# Mutating a minibinder against a bacterial DUF4242 protein

The surface this binder covers on its target, a bacterial DUF4242 domain-containing protein, is built around one face of a helix. The loop leading into that helix lies on one side, and the end of another helix turns into a glycine-containing loop nearby.

Target sequence: MPTYVIEREINGIGDSSAEQLKAISQSSCNVLNKFGSDIKWNHSYVTGDKIYCVYDAPSEELIREHARQGGFPANSISKVASIISPATAE

Starting minibinder, 63 residues: SLLRELMRVLEEAEREWERKGREPGMATILQMLRTQLENAEGEPDEYISEIKSAVRAMLRELQ

Predicted starting complex, target first:
């Protein structure tokens, strides 16, 4: 199943309290349950004003529908072609 | 109904956010929760209960 990186612009998200991040995470999981095994949330990177979410999904359209159902911004959706690291140089 | 009650609690949270200076990060969280409540009609009680928990957590943060 393809992997996608979704950029979500959320001003000030990097200053969110642990309780706010927990509530957001629980909300995201709750919305994901509507999609069953069709979408998998791997993890997200929270920066100052943006979240980079890493999802497995069969298509970009399903990621956009998930975003619409949850009210999540989806400012950019990029299909992952490959993953590189220091191990790739070996 | 539970959905109607939750919408009213969310509206209270939105008023508290307004009173507290309209912090931008909270604005997006509140909009996310509003969207989820608007899409909650017909969903299982478990789904709605999770939204309730999130809304109440946000109101507590704003108080």
């Amino acid at each position: 199943m393809p992997t996608y990186v979704i950029e979500r612009e959320i001003n000030g998200i990097g200053d969110s309290s642990a309780e706010q991040l927990k509530a957001i995470s629980q909300s995201s999981c709750n919305v994901l349950n509507k999609f069953g095994s069709d979408i998998k949330w791997n993890h997200s990177y929270v920066t100052g004003d943006k979240i980079y979410c890493v999802y497995d999904a069969p298509s970009e359209e399903l990621i956009r529908e998930h975003a619409r159902q949850g009210g999540f911004p989806a400012n950019s959706i990029s299909k992952v072609a490959s993953i590189i690291s220091p191990a790739t140089a070996e | 109904s539970l959905l109607r009650e939750l919408m009213r609690v969310l509206e209270e949270a939105e008023r508290e956010w307004e009173r507290k200076g309209r912090e931008p990060g909270m604005a997006t969280i509140l909009q996310m929760l509003r969207t989820q409540l608007e899409n909650a009609e017909g969903e299982p009680d478990e789904y709605i209960s999770e939204i309730k928990s999130a809304v109440r957590a946000m109101l507590r943060e704003l108080q």

All structures and binding outcomes here are computed predictions, with nothing measured at the bench. Each round makes one mutation in the incumbent, the best binder so far, which is replaced only when a variant scores above it.

## Round 1: M32->Y

What happens when tyrosine replaces M32 in the binder's second helix?

Prediction: The variant scores below the incumbent. Methionine lies against target I24 and F72, whereas tyrosine leaves the complex without a reliable structure. A rigid ring may fit this hydrophobic patch less well than a flexible chain.

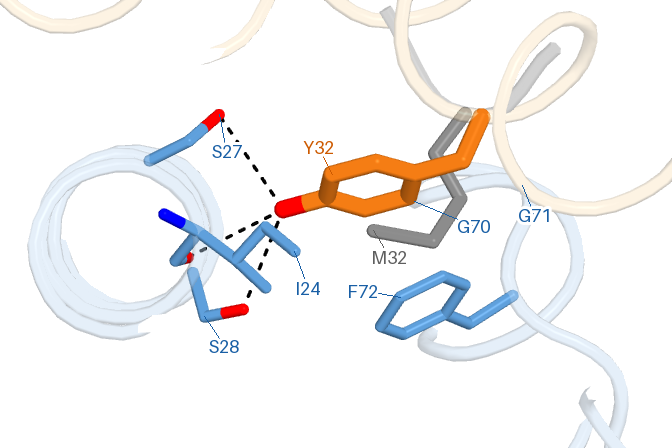
M32->Y near target I24 and F72, with the old side chain gray, the new one orange and target residues blue. Here and below, any dashes link polar atoms that lie close in one sampled model; only those that persist from model to model count as bonds in the text.

## Round 2: Q36->M

How does methionine fare a turn further along, in place of Q36?

Prediction: It is computed to be unfavorable. Glutamine touches target V31 and G70 and hydrogen-bonds to S27 and the G70 backbone. Methionine cannot reproduce those bonds, a plausible cause, though the variant's placement is uncertain.

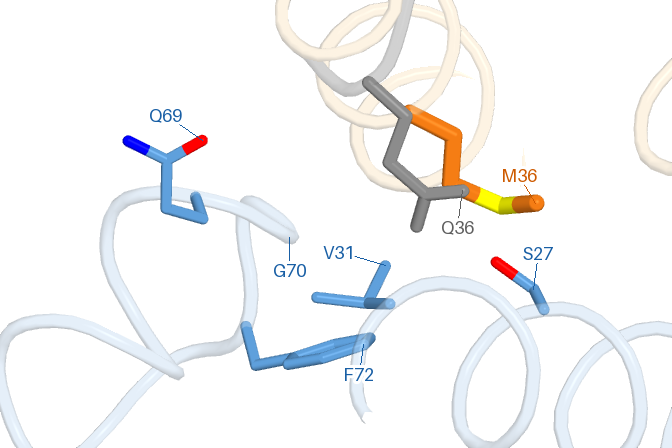
Q36->M laid onto the earlier pose, beside target S27, V31 and G70.

## Round 3: I29->P

What does proline do at I29, also in the second helix?

Prediction: Proline scores below isoleucine. The original side chain rests on target Q20 and I24, and no dependable complex emerges without it. Proline lacks a backbone amide hydrogen and may also distort the helix.

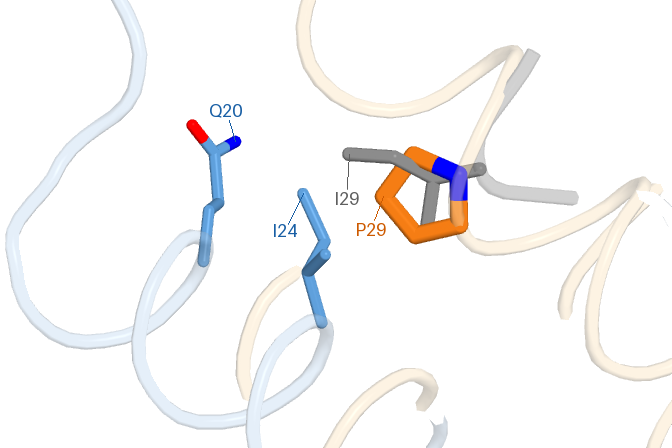
I29->P beside target Q20 and I24.

## Round 4: Q36->K

How does lysine compare with glutamine at binder position 36?

Prediction: The mutation is computed to be unfavorable. Its contacts cannot be assigned with confidence. Lysine probably substitutes poorly for a neutral amide that can both donate and accept hydrogen bonds between target S27 and G70.

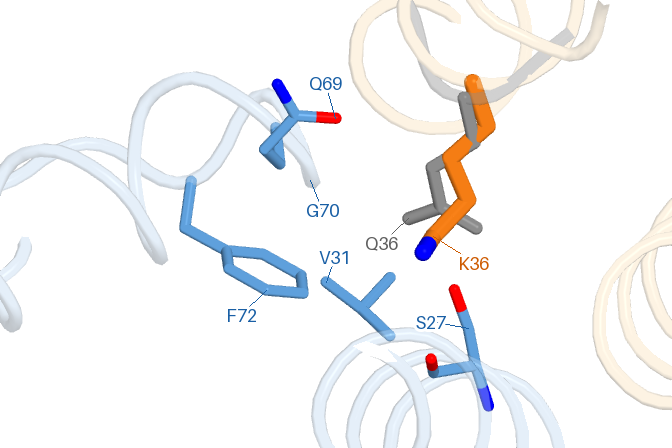
Q36->K overlaid on the earlier pose, with target S27, V31 and G70.

## Round 5: G25->V

What follows when G25, near the start of the second helix, becomes valine?

Prediction: Valine scores above the incumbent and is carried forward. Glycine only grazes target N11, while valine nestles against G12, I13 and Q20, probably filling empty space. Binder M58 gains contact with target E19, although binder M26 leaves target Q20 and binder Q36 loses its bond to target S27.

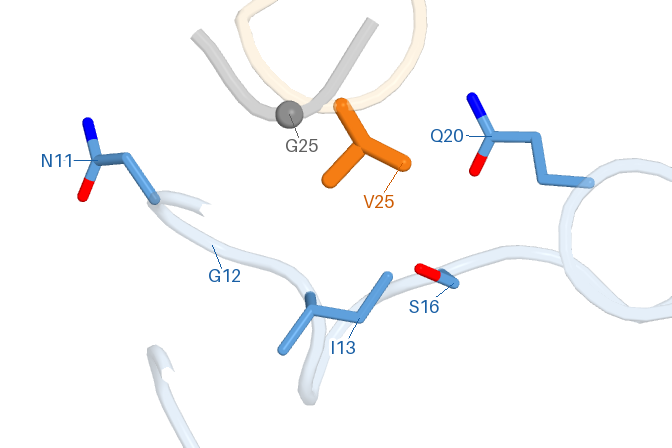
G25->V among target N11, G12, I13 and Q20.

## Round 6: M58->D

What is the effect of aspartate at M58 in the binder's third helix?

Prediction: The result falls far below the incumbent. Methionine spans target E19, Q20 and A23, while the variant has no trustworthy placement. A short acid would likely lose that packing and repel E19.

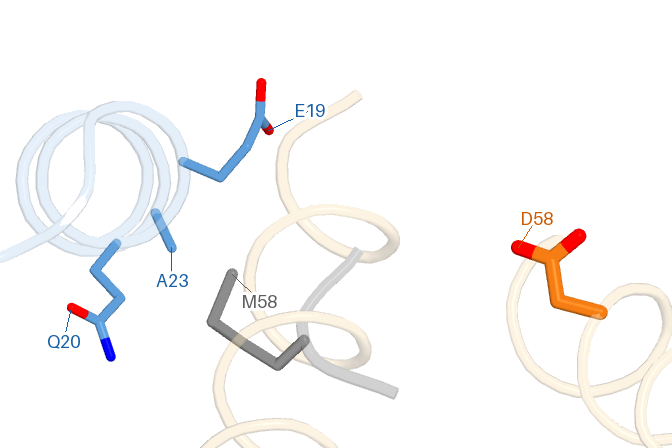
M58->D superimposed on the earlier pose, near target E19, Q20 and A23.

## Round 7: M32->T

How does the smaller threonine perform at binder position 32?

Prediction: It is computed to be unfavorable. Threonine keeps methionine's contact with target F72 but no longer reaches I24. Together with the tyrosine result, this suggests a preference for a long, pliable nonpolar chain.

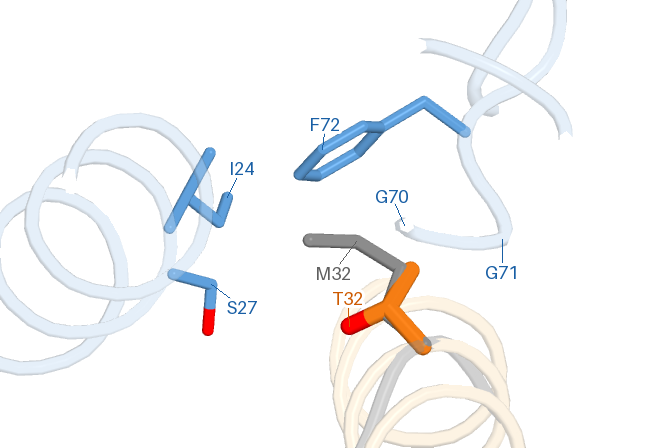
M32->T next to target I24 and F72.

## Round 8: Q36->L

Where does leucine rank as a replacement for binder Q36?

Prediction: Leucine scores far below glutamine. In this incumbent, glutamine touches target V31 and G70 and still bonds to the G70 backbone. The variant's geometry is unresolved, but a hydrocarbon side chain cannot supply that bond, which may explain the drop.

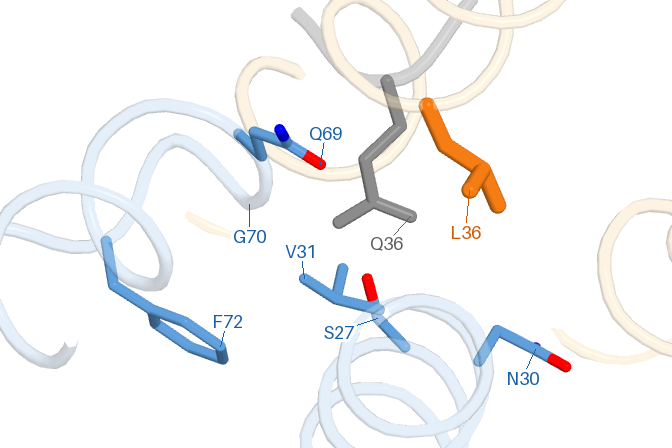
Q36->L with target S27, V31 and G70.

## Round 9: L33->T

What comes of exchanging L33, midway along the second helix, for threonine?

Prediction: The exchange is computed to be unfavorable. Leucine only brushes target S27, and threonine makes no lasting contact. Binder M58 loses target E19, Q20 and A23, while binder E61 picks up the first two, so leucine may help position the third helix.

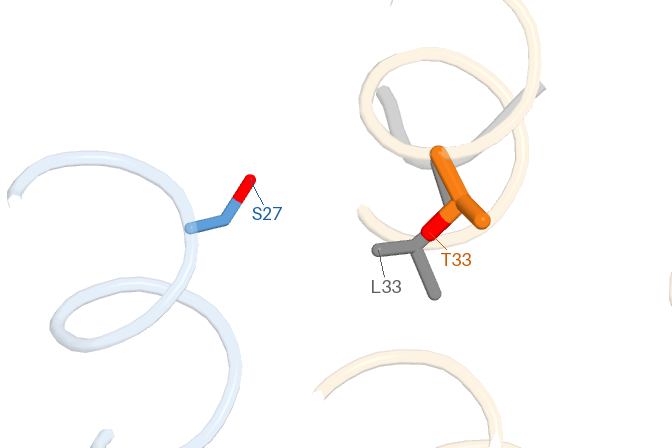
L33->T near target S27.

## Round 10: N39->L

How does the design respond to leucine at N39, late in the second helix?

Prediction: It scores far above the incumbent, and L39 is kept. Asparagine's hydrogen bond to the target Q69 backbone gives way to packing against that residue, and binder Q36 regains its bond to target S27. Nonpolar contact and leucine's greater helix propensity may both contribute.

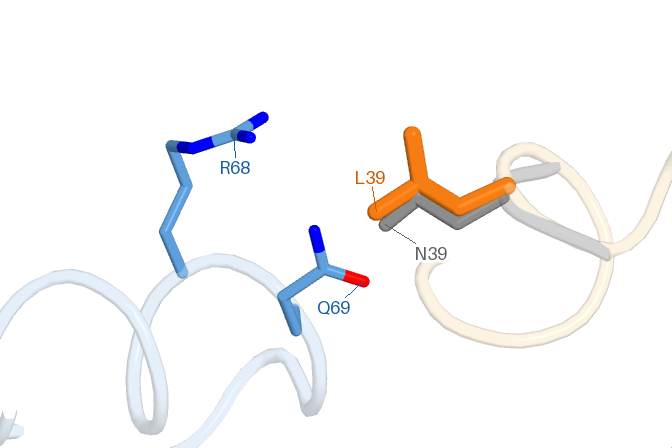
N39->L beside target R68 and Q69.

## Round 11: E50->I

What does isoleucine bring in place of E50 in the third helix?

Prediction: The variant scores about level with the incumbent, so glutamate stays. Both residues touch target N30. Isoleucine adds target Q26, and binder T28 gains target P73, but these extra contacts yield no clear benefit.

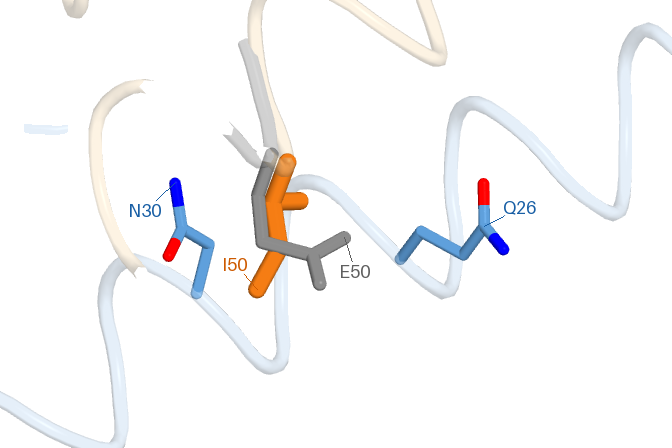
E50->I alongside target Q26 and N30.

## Round 12: Y47->H

What if histidine takes over from Y47, early in the third helix?

Prediction: This is computed to be strongly unfavorable. Tyrosine lies against target N30 and K34, with its backbone hydrogen-bonded to N30, whereas histidine hardly reaches either. Contacts shift elsewhere too, with binder E23 and V25 both losing target Q20. The larger ring may help seat the whole binder.

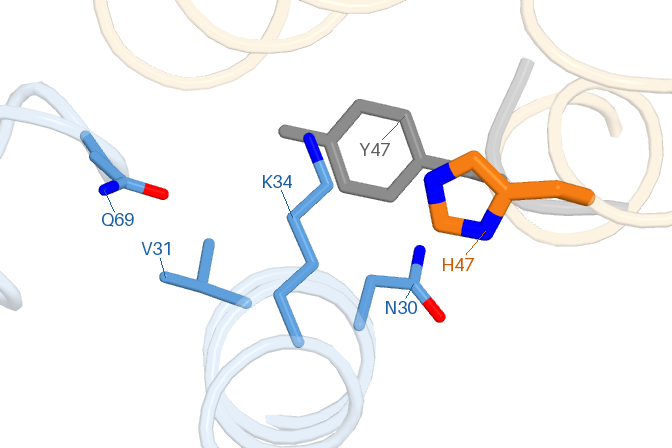
Y47->H near target N30 and K34.

## Round 13: L33->Y

How does a bulkier residue, tyrosine, fare at binder position 33?

Prediction: Tyrosine scores below the incumbent. It skims target A23 and S27, scarcely more than leucine does, so the contacts do not explain the loss. Leucine may simply suit the binder's own fold better than threonine or tyrosine.

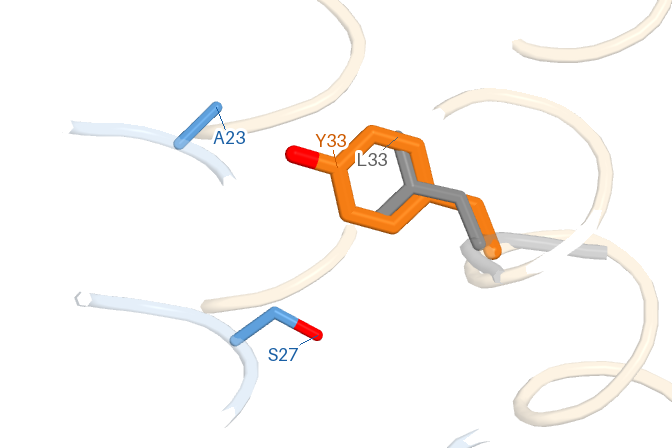
L33->Y with target A23 and S27.

## Round 14: I29->E

What results from placing glutamate at binder position 29?

Prediction: The mutation is computed to be unfavorable. Glutamate retains target I24 but loses Q20, and binder M58 parts from target E19, Q20 and A23. A charge probably sits poorly against the nonpolar I24.

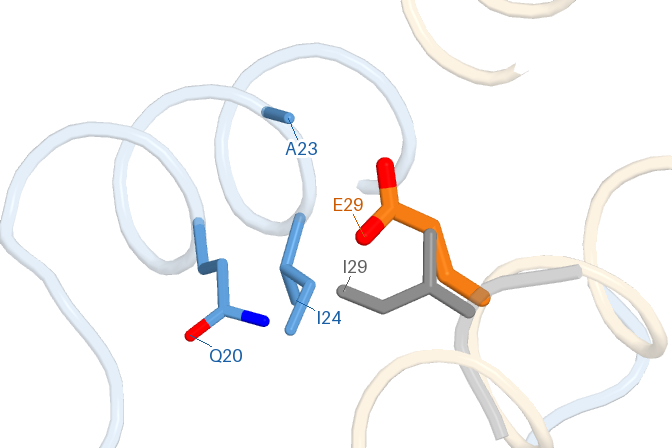
I29->E beside target Q20, A23 and I24.

## Round 15: A54->I

What happens when A54 in the third helix grows to isoleucine?

Prediction: The change is computed to be favorable, and the variant becomes the incumbent. Alanine has no persistent contact, while isoleucine reaches target A23, Q26 and S27. Its branched chain appears to fill a gap between the binder and target helices.

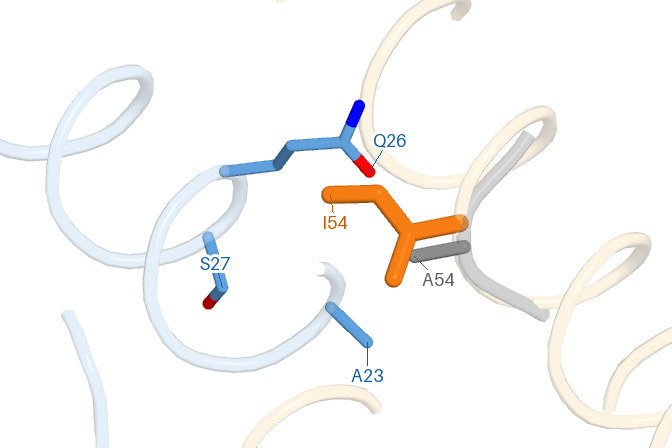
A54->I facing target A23, Q26 and S27.

## Round 16: V25->H

How does histidine compare with valine at binder position 25?

Prediction: Histidine scores far below valine. It keeps target G12 and I13, adds D15 and S16, and forms hydrogen bonds with Q20 and the backbones of N11 and G12. However, binder E23 and I29 lose target Q20, and binder Q36 loses its bond to target S27. These losses and the cost of burying a polar ring may outweigh the gains.

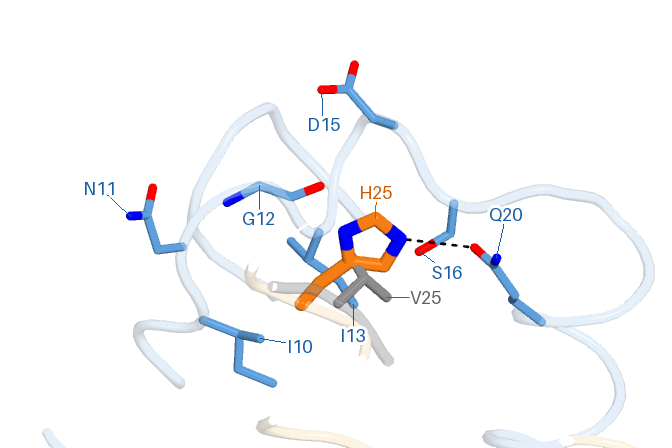
V25->H amid target N11, G12, I13, D15, S16 and Q20.

## Round 17: I54->F

What does an aromatic ring do at binder position 54?

Prediction: Phenylalanine is computed to be highly unfavorable. It holds target Q26 and S27 but trades A23 for N30, and the bond from binder Q36 to target S27 disappears. The ring is probably too bulky for the space isoleucine occupies.

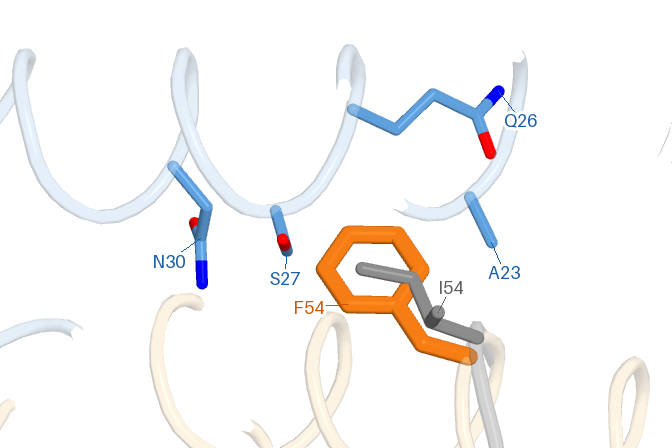
I54->F near target A23, Q26, S27 and N30.

## Round 18: I54->E

Where does glutamate rank at the same position?

Prediction: It scores below isoleucine. Glutamate touches target Q26 and S27 and hydrogen-bonds to both the side chain and backbone of S27, but gives up A23. The bonds may not repay the cost of stripping water from a charged group.

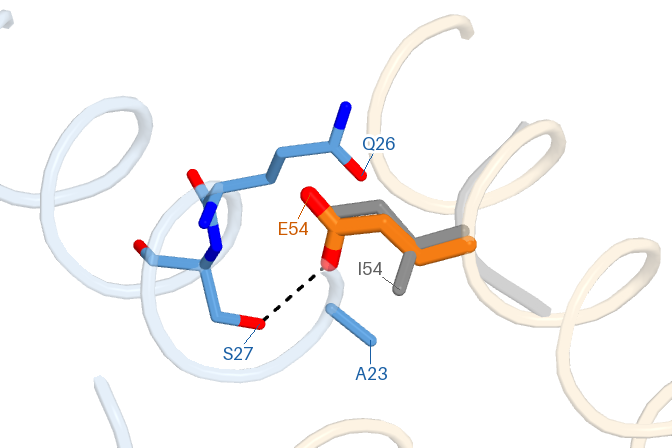
I54->E with target A23, Q26 and S27.

## Round 19: E50->Y

What is the effect of tyrosine at binder position 50?

Prediction: It is computed to be roughly neutral, and the incumbent stands. Like isoleucine, tyrosine keeps target N30 and adds Q26, suggesting a tolerant position where extra contact matters little.

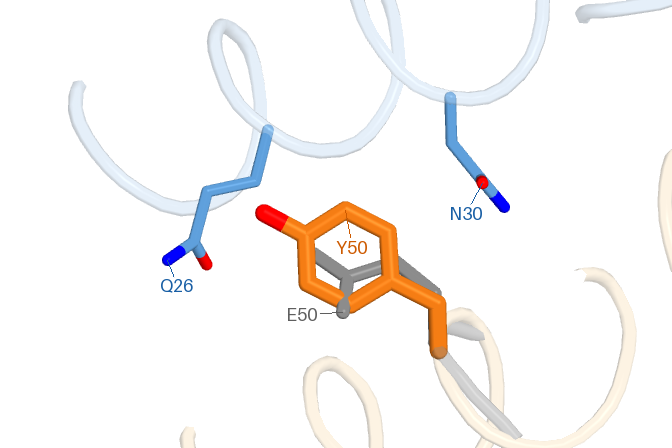
E50->Y beside target Q26 and N30.

## The design with G25->V, N39->L and A54->I

The highest-ranked design carries these three mutations. It scores far above the start, and its interface is predicted with confidence.

Final sequence: SLLRELMRVLEEAEREWERKGREPVMATILQMLRTQLELAEGEPDEYISEIKSIVRAMLRELQ

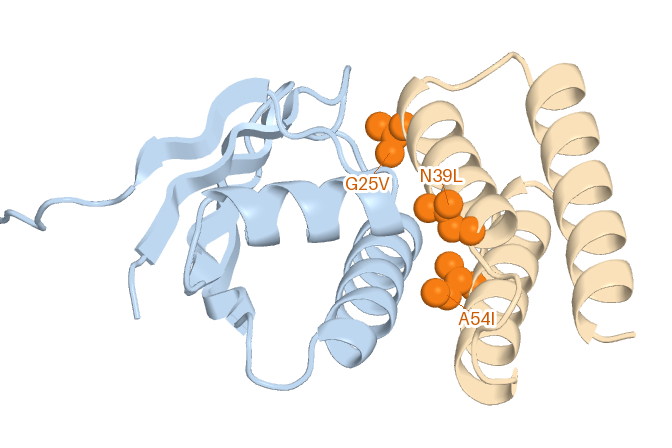
The final complex, with the target pale blue, the binder pale orange and the side chains that differ from the start as orange spheres.

## What this target wants from a binder

The predictions favor medium-sized aliphatic side chains at three binder positions: V25 against the target loop at G12 and I13, L39 against target Q69, and I54 against target A23, Q26 and S27. They also favor keeping nonpolar I29, M32 and M58, which cover target I24, F72 and A23 respectively.

Alongside that packing, the modelled interface prefers a neutral amide at binder position 36, bonded to target S27 and the G70 backbone, and a tyrosine at binder position 47 across target N30 and K34. Binder L33 is worth retaining despite its slight contact, while position 50 accepts acidic, aliphatic or aromatic residues.

The predictions argue against acids at binder positions 29, 54 and 58, proline at 29, threonine at 32 or 33, and the rings tried at 25, 32, 33 and 54. Added hydrogen bonds do not ensure better predicted binding: at positions 25 and 54, a compact nonpolar side chain scores above a polar one that makes them.